# Designing a minibinder against the Veg protein

The target is the Veg protein of Bacillota, or possibly one domain of it: MPDYNAIGEIKDSLEQCVGKKIKLKANGGRKKVIEKEGILENTYPSLFIIRVDESSFSQRFTFNYADVLTKTVELTLIDDKQWNLAAK

The starting binder has 91 residues: DDDDELIRKLDRFLDLAEKLVDSEDDDQELENRATNALIDFIDAIEKSKNGGKIARRALRLLKKIFDENDNKYQFIRSAIIFLAEIIAEDQ

In silico complex, binder last:
């Protein structure tokens, strides 16, 4: 199970994408599925922040980089189809 | 004191998290406030020279609020993992 480099690569990829528009698919707790479009707002050493603007409010989500690796959260770059976090 | 401000941010986050866990319904506004308080705390602790000490305190208090098998709120799980990593780096 050689996943240590994969988490580092996911972190590096997300750091390059701060400010970009993304599609988020994730479990939102209580086993609910979230599918939303938002902005990768910021990254920190162990987690990242996605901001979703709704018509009347903004909501922020936090995820850990392992959540991307396990596909607990799936991210797709909306304006650049070349970016693929699942590749590493 | 920088530590005093960091502790105030921790206390605000923990207070909002406790209210959210005690909530009977999905309270999206309260969840958003708790998440924003967490982000403020994360930003401050990243800059703190006493980060490991404060992270140990924060993790202890957060675990009193939140069962480790409870995955109702993703941002709480994120906070626990973040704090654990700060503690591990401090050792």
């Amino acid at each position: 199970m050689p996943d240590y480099n994969a988490i580092g690569e996911i972190k590096d990829s997300l750091e390059q994408c701060v400010g970009k528009k993304i599609k988020l698919k994730a479990n939102g707790g209580r086993k609910k599925v979230i599918e939303k479009e938002g902005i990768l707002e910021n990254t920190y050493p162990s987690l990242f922040i996605i901001r979703v603007d709704e018509s009347s409010f903004s909501q922020r989500f936090t995820f850990n980089y392992a959540d991307v690796l396990t596909k607990t959260v799936e991210l797709t770059l909306i304006d650049d189809k070349q970016w693929n976090l699942a590749a590493k | 004191d920088d530590d005093d401000e960091l502790i105030r941010k921790l206390d605000r986050f923990l207070d909002l998290a406790e209210k959210l866990v005690d909530s009977e319904d999905d309270d999206q506004e309260l969840e958003n406030r708790a998440t924003n308080a967490l982000i403020d705390f994360i930003d401050a602790i990243e800059k703190s020279k006493n980060g490991g000490k404060i992270a140990r305190r924060a993790l202890r208090l957060l675990k009193k609020i939140f069962d480790e098998n409870d995955n109702k709120y993703q941002f709480i799980r994120s906070a626990i993992i973040f704090l654990a990593e700060i503690i591990a780096e401090d050792q």

Binder helices 2 and 4 lie against a site made mostly of strands. It offers the target's aromatic and aliphatic Y44, L47, I49, F57 and F63, the polar Q59, T62 and N64, and the charged R60 and D67.

Every structure and binding outcome here is computed, not measured. Each candidate is built from, and compared with, the incumbent, the best design so far. Binder residues are identified by position, while names such as Y44 always belong to the target.

## Y to M at position 73

This loop tyrosine has no lasting target contact. When methionine is introduced, predicted binding declines. The new side chain only grazes R30, and the contacts do not explain the loss.

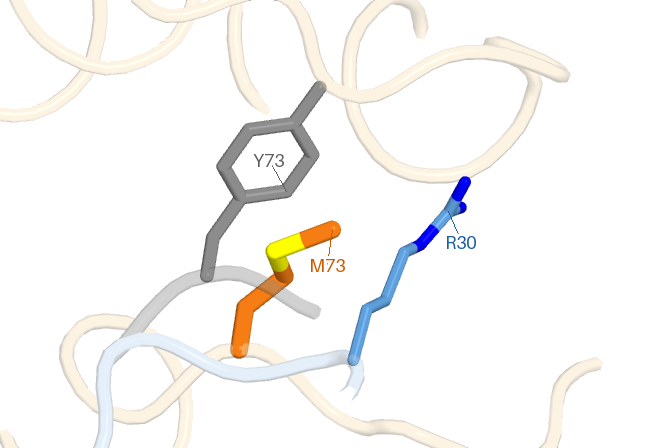
Y to M at position 73 near R30, with the old side chain gray, the new one orange and target residues blue. Each close-up shows one of several predicted models, with close polar atoms joined by dashes; the description keeps to bonds found in a majority of the models.

## D to E at 26, I to M at 42, S to E at 78, E to Q at 85

Position 26 makes no steady contact, 42 rests on Y44 and L47, 78 hydrogen-bonds to T62 and N64, and 85 touches S46. With these changes, predicted binding gets much worse, and no reliable pose emerges. Glutamate may be too long for the serine's place, though any of the changes could contribute.

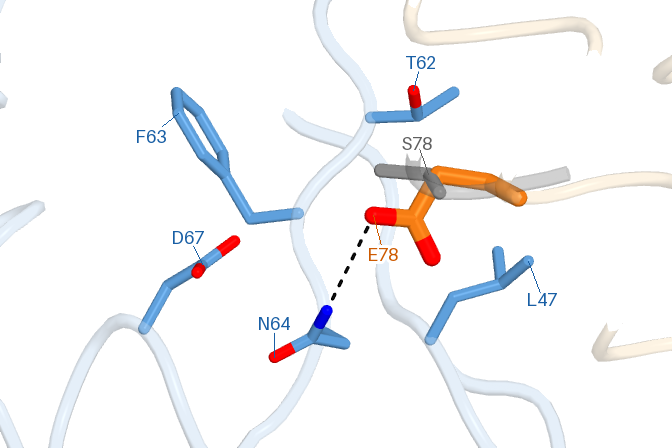
S to E at position 78, with L47, T62, F63, N64 and D67.

## T to S at 35, S to N at 78, I to P at 81, F to Y at 82

The old residues contact R60, T62, N64 and L47, respectively. Were the binder to take on these changes, the predicted result would be a loss of binding. Asparagine keeps the bonds to T62 and tyrosine reaches Y44 and P45, but position 35 loosens from R60 and position 74 leaves F63 and D67. Proline may distort helix 4.

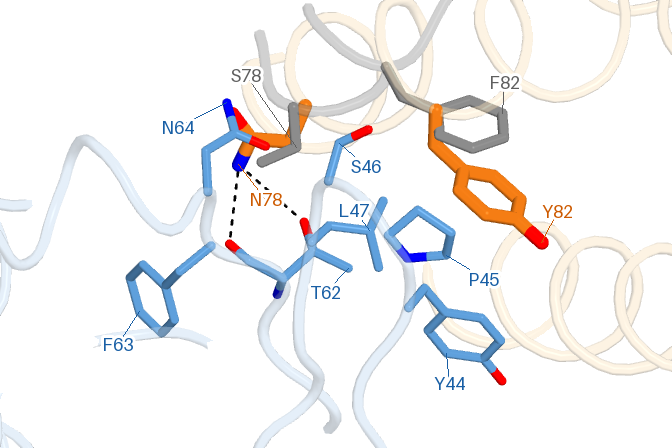
S to N at position 78 and F to Y at 82, with Y44, L47, T62 and N64.

## D to Y at 26, N to L at 32, I to W at 39, I to L at 81

Position 26 lacks a steady partner, 32 bonds to the S58 backbone, 39 lies against I49 and R60, and 81 meets N64. This candidate is predicted to be a far worse binder, with no dependable pose. Leucine cannot make the asparagine's hydrogen bond, and tryptophan may crowd the interface.

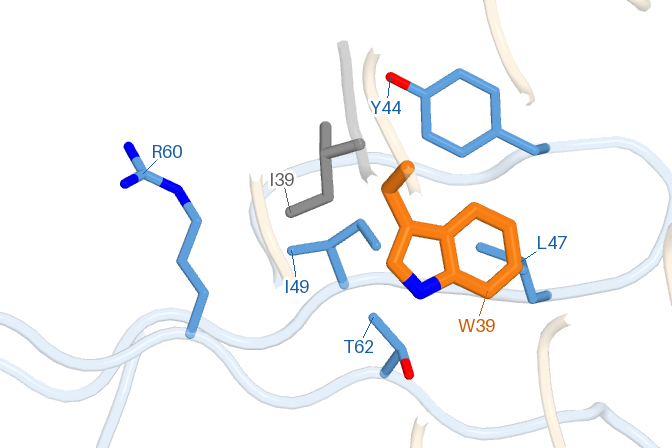
I to W at position 39, overlaid on the incumbent's pose, with I49, R60 and T62.

## D to Q at 26, D to I at 43, I to E at 81, F to H at 82

Position 26 has no regular contact, 43 brushes Y44, 81 meets N64, and 82 covers L47. Carrying these changes, the binder is expected to attach less firmly. The pose shifts. Isoleucine packs against Y44 and histidine bonds to N64, but glutamate sits near D67, where like charges may repel.

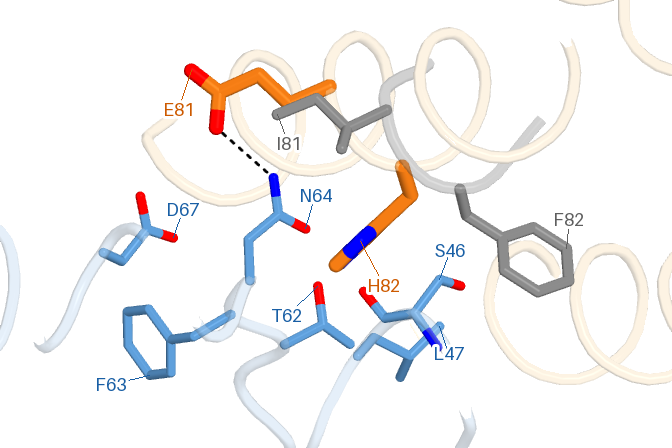
F to H at position 82 and I to E at 81, with L47, F63, N64 and D67.

## Q to K at position 74

The glutamine rests on F63 and hydrogen-bonds to D67. When lysine is introduced, modelled binding declines. It keeps F63 and forms a salt bridge with D67, but the serine at 78 loses its bond to the T62 backbone. The new ion pair apparently does not repay that disturbance.

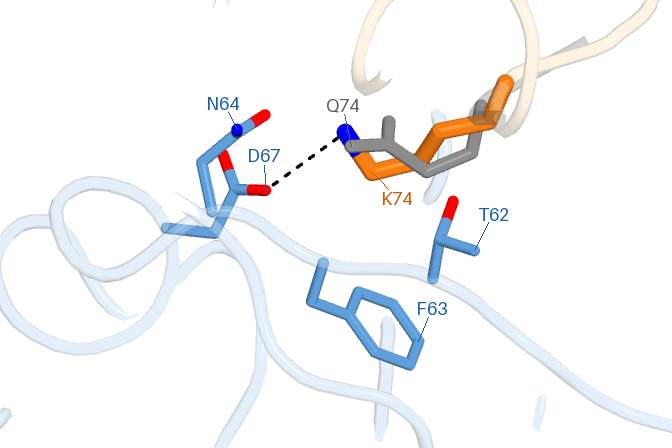
Q to K at position 74, with T62, F63, N64 and D67.

## N to S at 32, I to Q at 42, E to K at 46, K to R at 72

Position 32 bonds to the S58 backbone, 42 covers Y44 and L47, 46 touches P45, and 72 skims G28 and R30. Here predicted binding gets far worse, and the placement is uncertain. Serine may fall short of the strand, while glutamine brings a polar group to a hydrophobic patch.

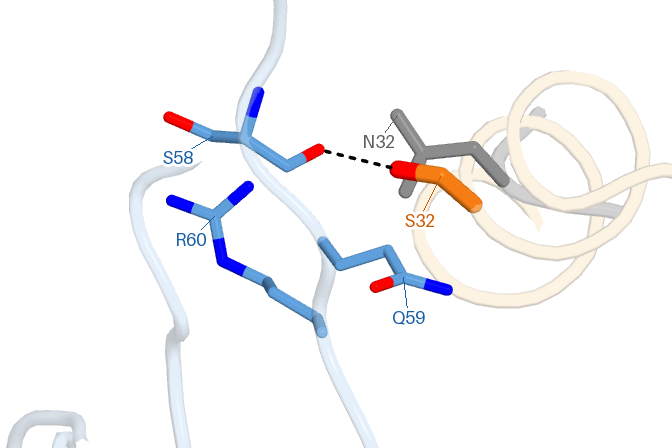
N to S at position 32, with S58, Q59 and R60.

## E to S at 18, Q to E at 28, E to L at 46, K to D at 72

Position 18 has no steady contact, 28 meets F57 and Q59, 46 touches P45, and 72 skims G28 and R30. Were the binder to adopt this set, the predicted result would be improved binding, so it becomes the incumbent.

Leucine covers both Y44 and P45, aspartate lies against R30, and glutamate keeps a bond to Q59. The asparagine at 32 adds a bond to the R60 backbone. Better hydrophobic cover and removal of a positive charge near arginine are both plausible causes, but neither is tested alone.

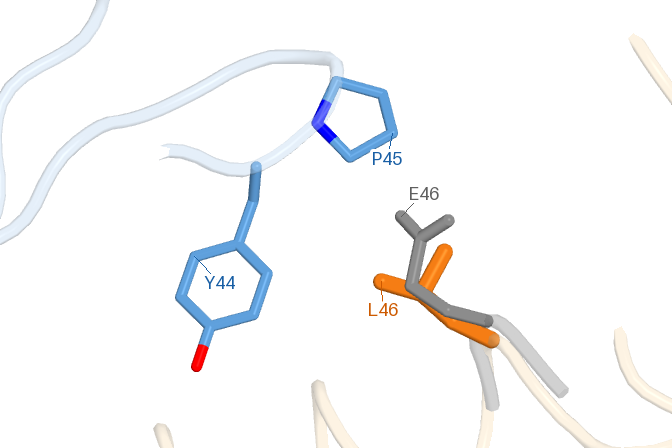
E to L at position 46, with Y44 and P45.

## E to R at 28, I to L at 42, D to I at 43, D to E at 72

Position 28 bonds to Q59, 42 covers Y44 and L47, 43 now bonds to Y44, and 72 rests on R30. The prediction is a much worse binder. Arginine reaches F57, but leucine scarcely meets L47, isoleucine cannot bond to Y44, and glutamate moves to G29. Positions 32, 35 and 36 all lose contacts with R60, suggesting that helix 2 sits less well.

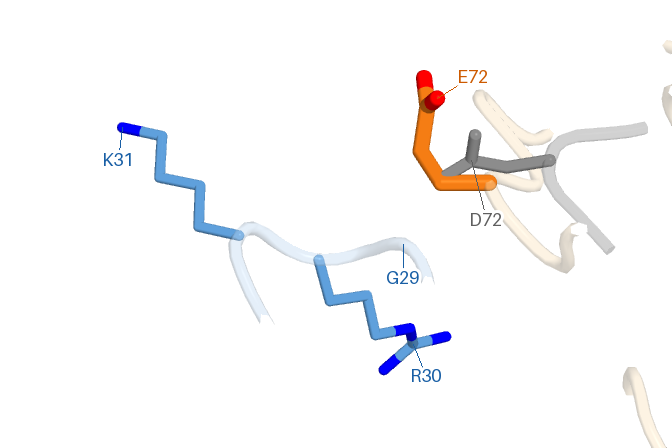
D to E at position 72, with G29, R30 and K31.

## D to V at position 43

The aspartate packs against Y44 and hydrogen-bonds to it. Carrying valine, the binder is predicted to attach less firmly. Valine hardly reaches the tyrosine and cannot accept a hydrogen bond. Both candidates with isoleucine here also fared poorly, consistent with a preference for a polar partner.

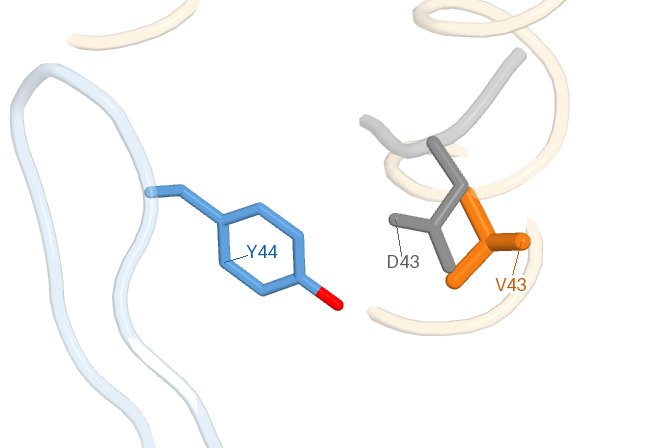
D to V at position 43, with Y44.

## Q to P at position 74

In the incumbent, this glutamine touches F63 but no longer bonds to D67. When proline is introduced, predicted binding improves, and the change is kept. The ring settles against G28, where the lack of a side chain allows close approach. Position 74 lies at the start of helix 4, so proline may also steady the backbone without breaking the helix.

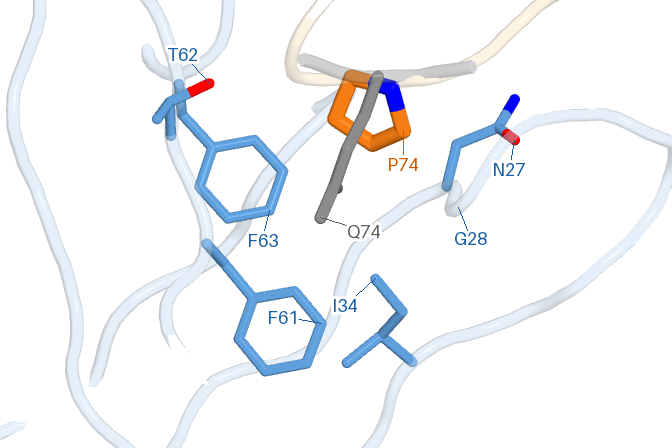
Q to P at position 74, with N27, G28 and F63.

## E to A at 28, E to R at 29, S to A at 48, I to V at 81

In the incumbent's model, positions 28, 29 and 48 have no steady contact, while 81 meets N64. With these changes, predicted binding gets better, and all four are carried forward.

Positions 28, 29 and 32 now gather on F57, and valine keeps N64. The backbone at 20 and 23 bonds to R30, although position 31 loses a salt bridge to it and 78 loses its bond to N64. Alanine and arginine probably suit an aromatic ring better than two glutamates, but the credit belongs to the set.

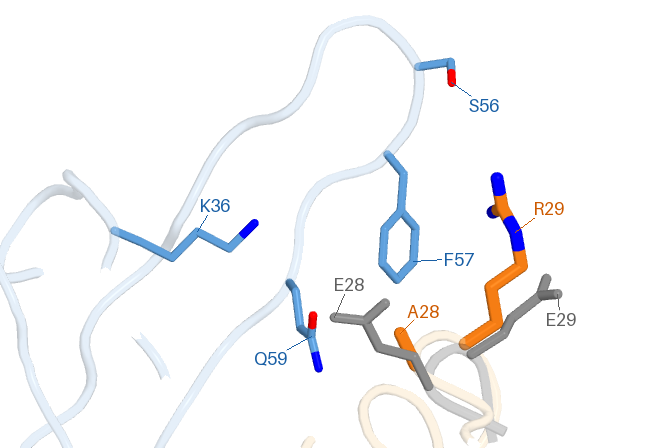
E to A at position 28 and E to R at 29, with S56, F57 and Q59.

## T to V at 35, I to F at 39, R to F at 77, S to Y at 78

Position 35 touches R60, and 39 lies on I49, R60 and T62. Position 77 forms a salt bridge with D67, and 78 bonds to T62 and the F63 backbone. Were the binder to accept these changes, a large loss of binding would be expected. No trustworthy pose is found. The rings probably overfill the interface, and the salt bridge becomes impossible.

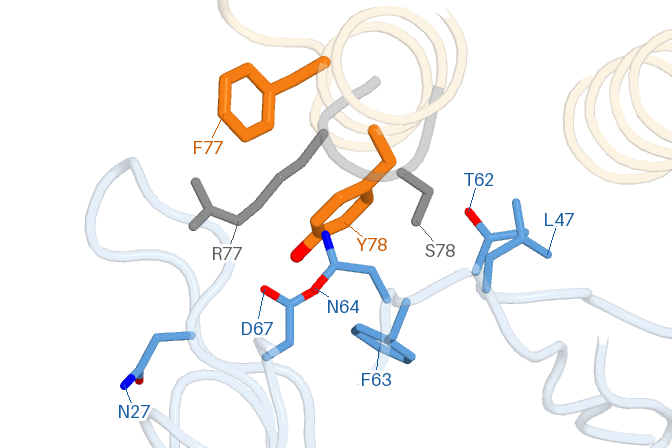
S to Y at position 78 and R to F at 77, with T62, F63, N64 and D67.

## T to P at 35, I to V at 39, D to N at 70, E to Q at 85

Positions 35 and 39 both rest on R60, 70 makes a backbone-to-backbone bond with R30, and 85 grazes S46. This is computed to be a far worse binder. Glutamine gains a bond to S46, but 70 releases R30, 39 loses T62, 35 loosens from R60, and 32 loses its bond to S58. Proline within helix 2 is a likely contributor.

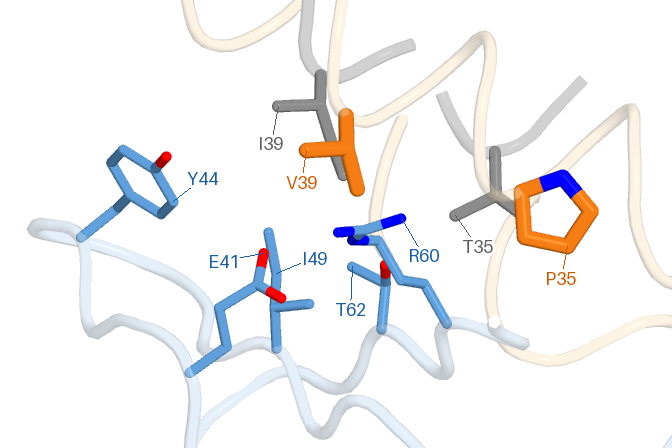
I to V at position 39 and T to P at 35, with I49, R60 and T62.

## D to W at 25, E to N at 31, N to W at 36, D to E at 70

Position 25 brushes R30, and 31 skims G28, Q59 and F61. Position 36 bonds to R60, and 70 to the R30 backbone. Carrying this set, the binder is predicted to attach far less firmly, without a credible pose. The tryptophans may be too bulky, and the one at 36 displaces a hydrogen-bond acceptor suited to arginine.

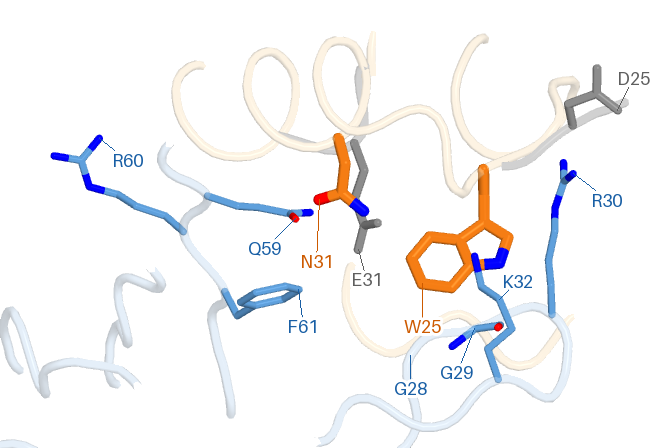
D to W at position 25 and E to N at 31, overlaid on the incumbent's pose, with G28, R30, Q59 and F61.

## L to A at position 6

This leucine in helix 1 has no lasting target contact. When alanine is introduced, predicted binding declines. Alanine makes no contact either, yet the backbone bonds from positions 20, 23 and 70 to R30 disappear. The leucine may support the fold that holds them in place.

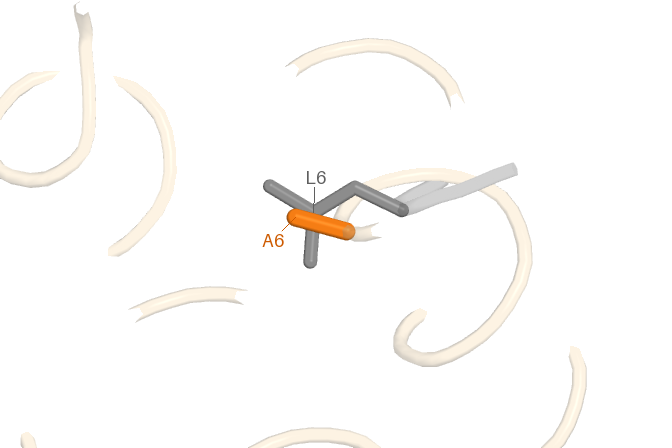
L to A at position 6, with no target residue close enough to draw.

## D to E at 25, D to E at 72, Y to L at 73, S to D at 78

Position 25 brushes R30, 72 now bonds to N27, 73 covers G29 and bonds to R30, and 78 bonds to T62 and F63. For this candidate, modelled binding gets worse. The side-chain bonds to N27 and R30 are lost. Aspartate at 78 keeps a bond to T62 but gives up those to the strand's backbone, and nearby D67 probably repels it.

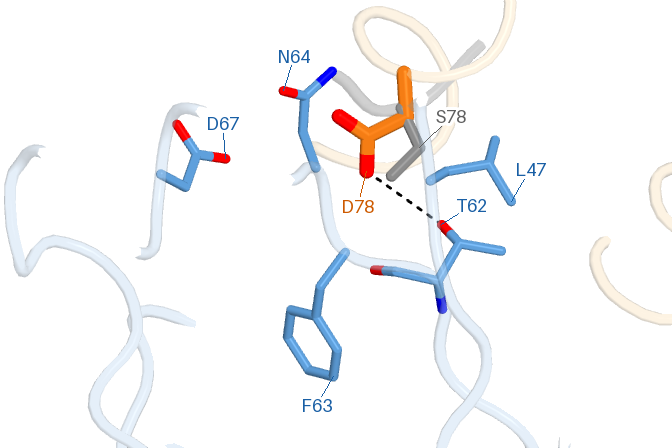
S to D at position 78, with T62, F63, N64 and D67.

## D to E at 25, L to Y at 46, Y to N at 73, F to P at 75

Position 25 grazes R30, 46 rests on Y44, 73 holds G29 and R30, and 75 lightly touches T62. Were these changes made, the predicted result would be a large loss of binding. Tyrosine at 46 covers Y44 and P45, but positions 73 and 75 lose contact, and 74 leaves G28 and F63. Losing the ring at 73 and placing two prolines together may reshape the entry to helix 4.

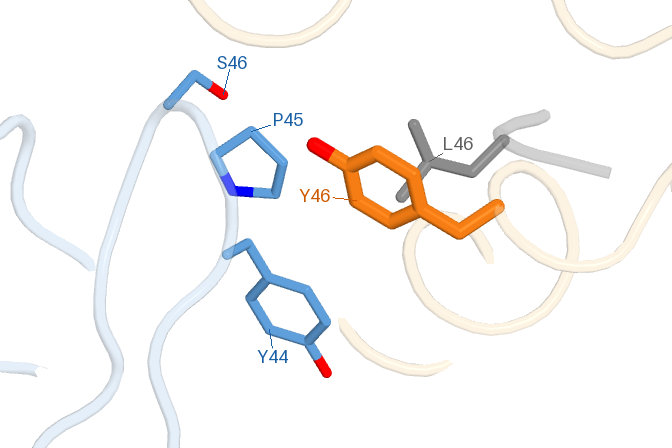
L to Y at position 46, with Y44, P45 and S46.

## I to V at position 42

The isoleucine spans Y44 and L47. Valine is predicted to be a roughly neutral change, and the incumbent stays. It keeps Y44 but loses L47, and bonds to the target backbone from positions 70 and 78 lapse. New packing of 46 on P45 and 78 on F63 may compensate.

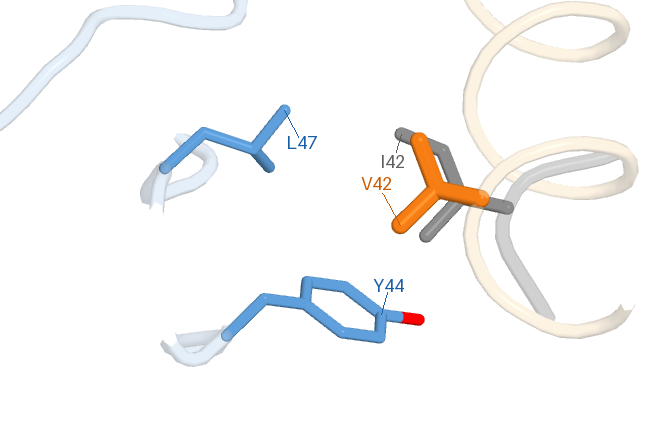
I to V at position 42, with Y44 and L47.

## The final design and the target's preferences

The best design overall has this sequence: DDDDELIRKLDRFLDLASKLVDSEDDDARLENRATNALIDFIDAILKAKNGGKIARRALRLLKKIFDENDNDYPFIRSAIVFLAEIIAEDQ

It carries serine at 18, alanine at 28, arginine at 29, leucine at 46, alanine at 48, aspartate at 72, proline at 74 and valine at 81. Its modelled interface is confident, and it is predicted to bind far better than the start.

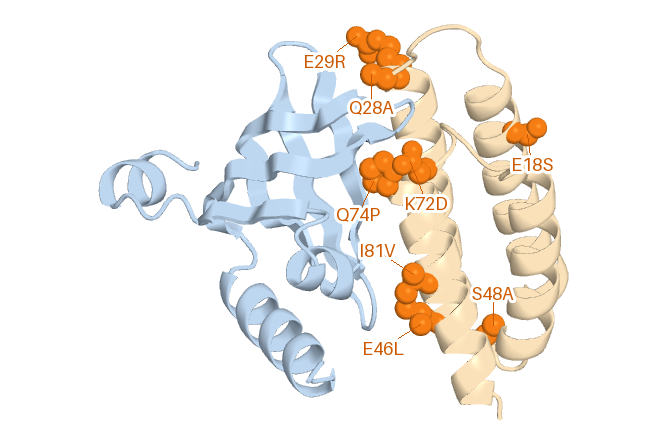
The final complex, with the target pale blue, the binder pale orange and the changed side chains as orange spheres.

The predictions favor moderately sized hydrophobic residues over the target's Y44, L47 and I49: isoleucine at 39, isoleucine or valine at 42, leucine at 46 and phenylalanine at 82. Alanine at 28 and arginine at 29 cover F57. Compact polar residues supply hydrogen bonds, with asparagine at 32 reaching the S58 and R60 backbone, asparagine at 36 reaching R60, aspartate at 43 reaching Y44, and serine at 78 reaching T62 and F63.

Around the target's N27 to R30, they favor aspartate at 70 and 72, tyrosine at 73 and proline at 74, with the supporting leucine at 6 left intact. Arginine at 77 pairs with D67.

They disfavor valine at 43 and lysine at 74. On the weaker evidence of combined changes, they also disfavor large rings at 36, 39 and 78, acidic residues at 78 or 81 near D67, and proline in the middle of either contact helix.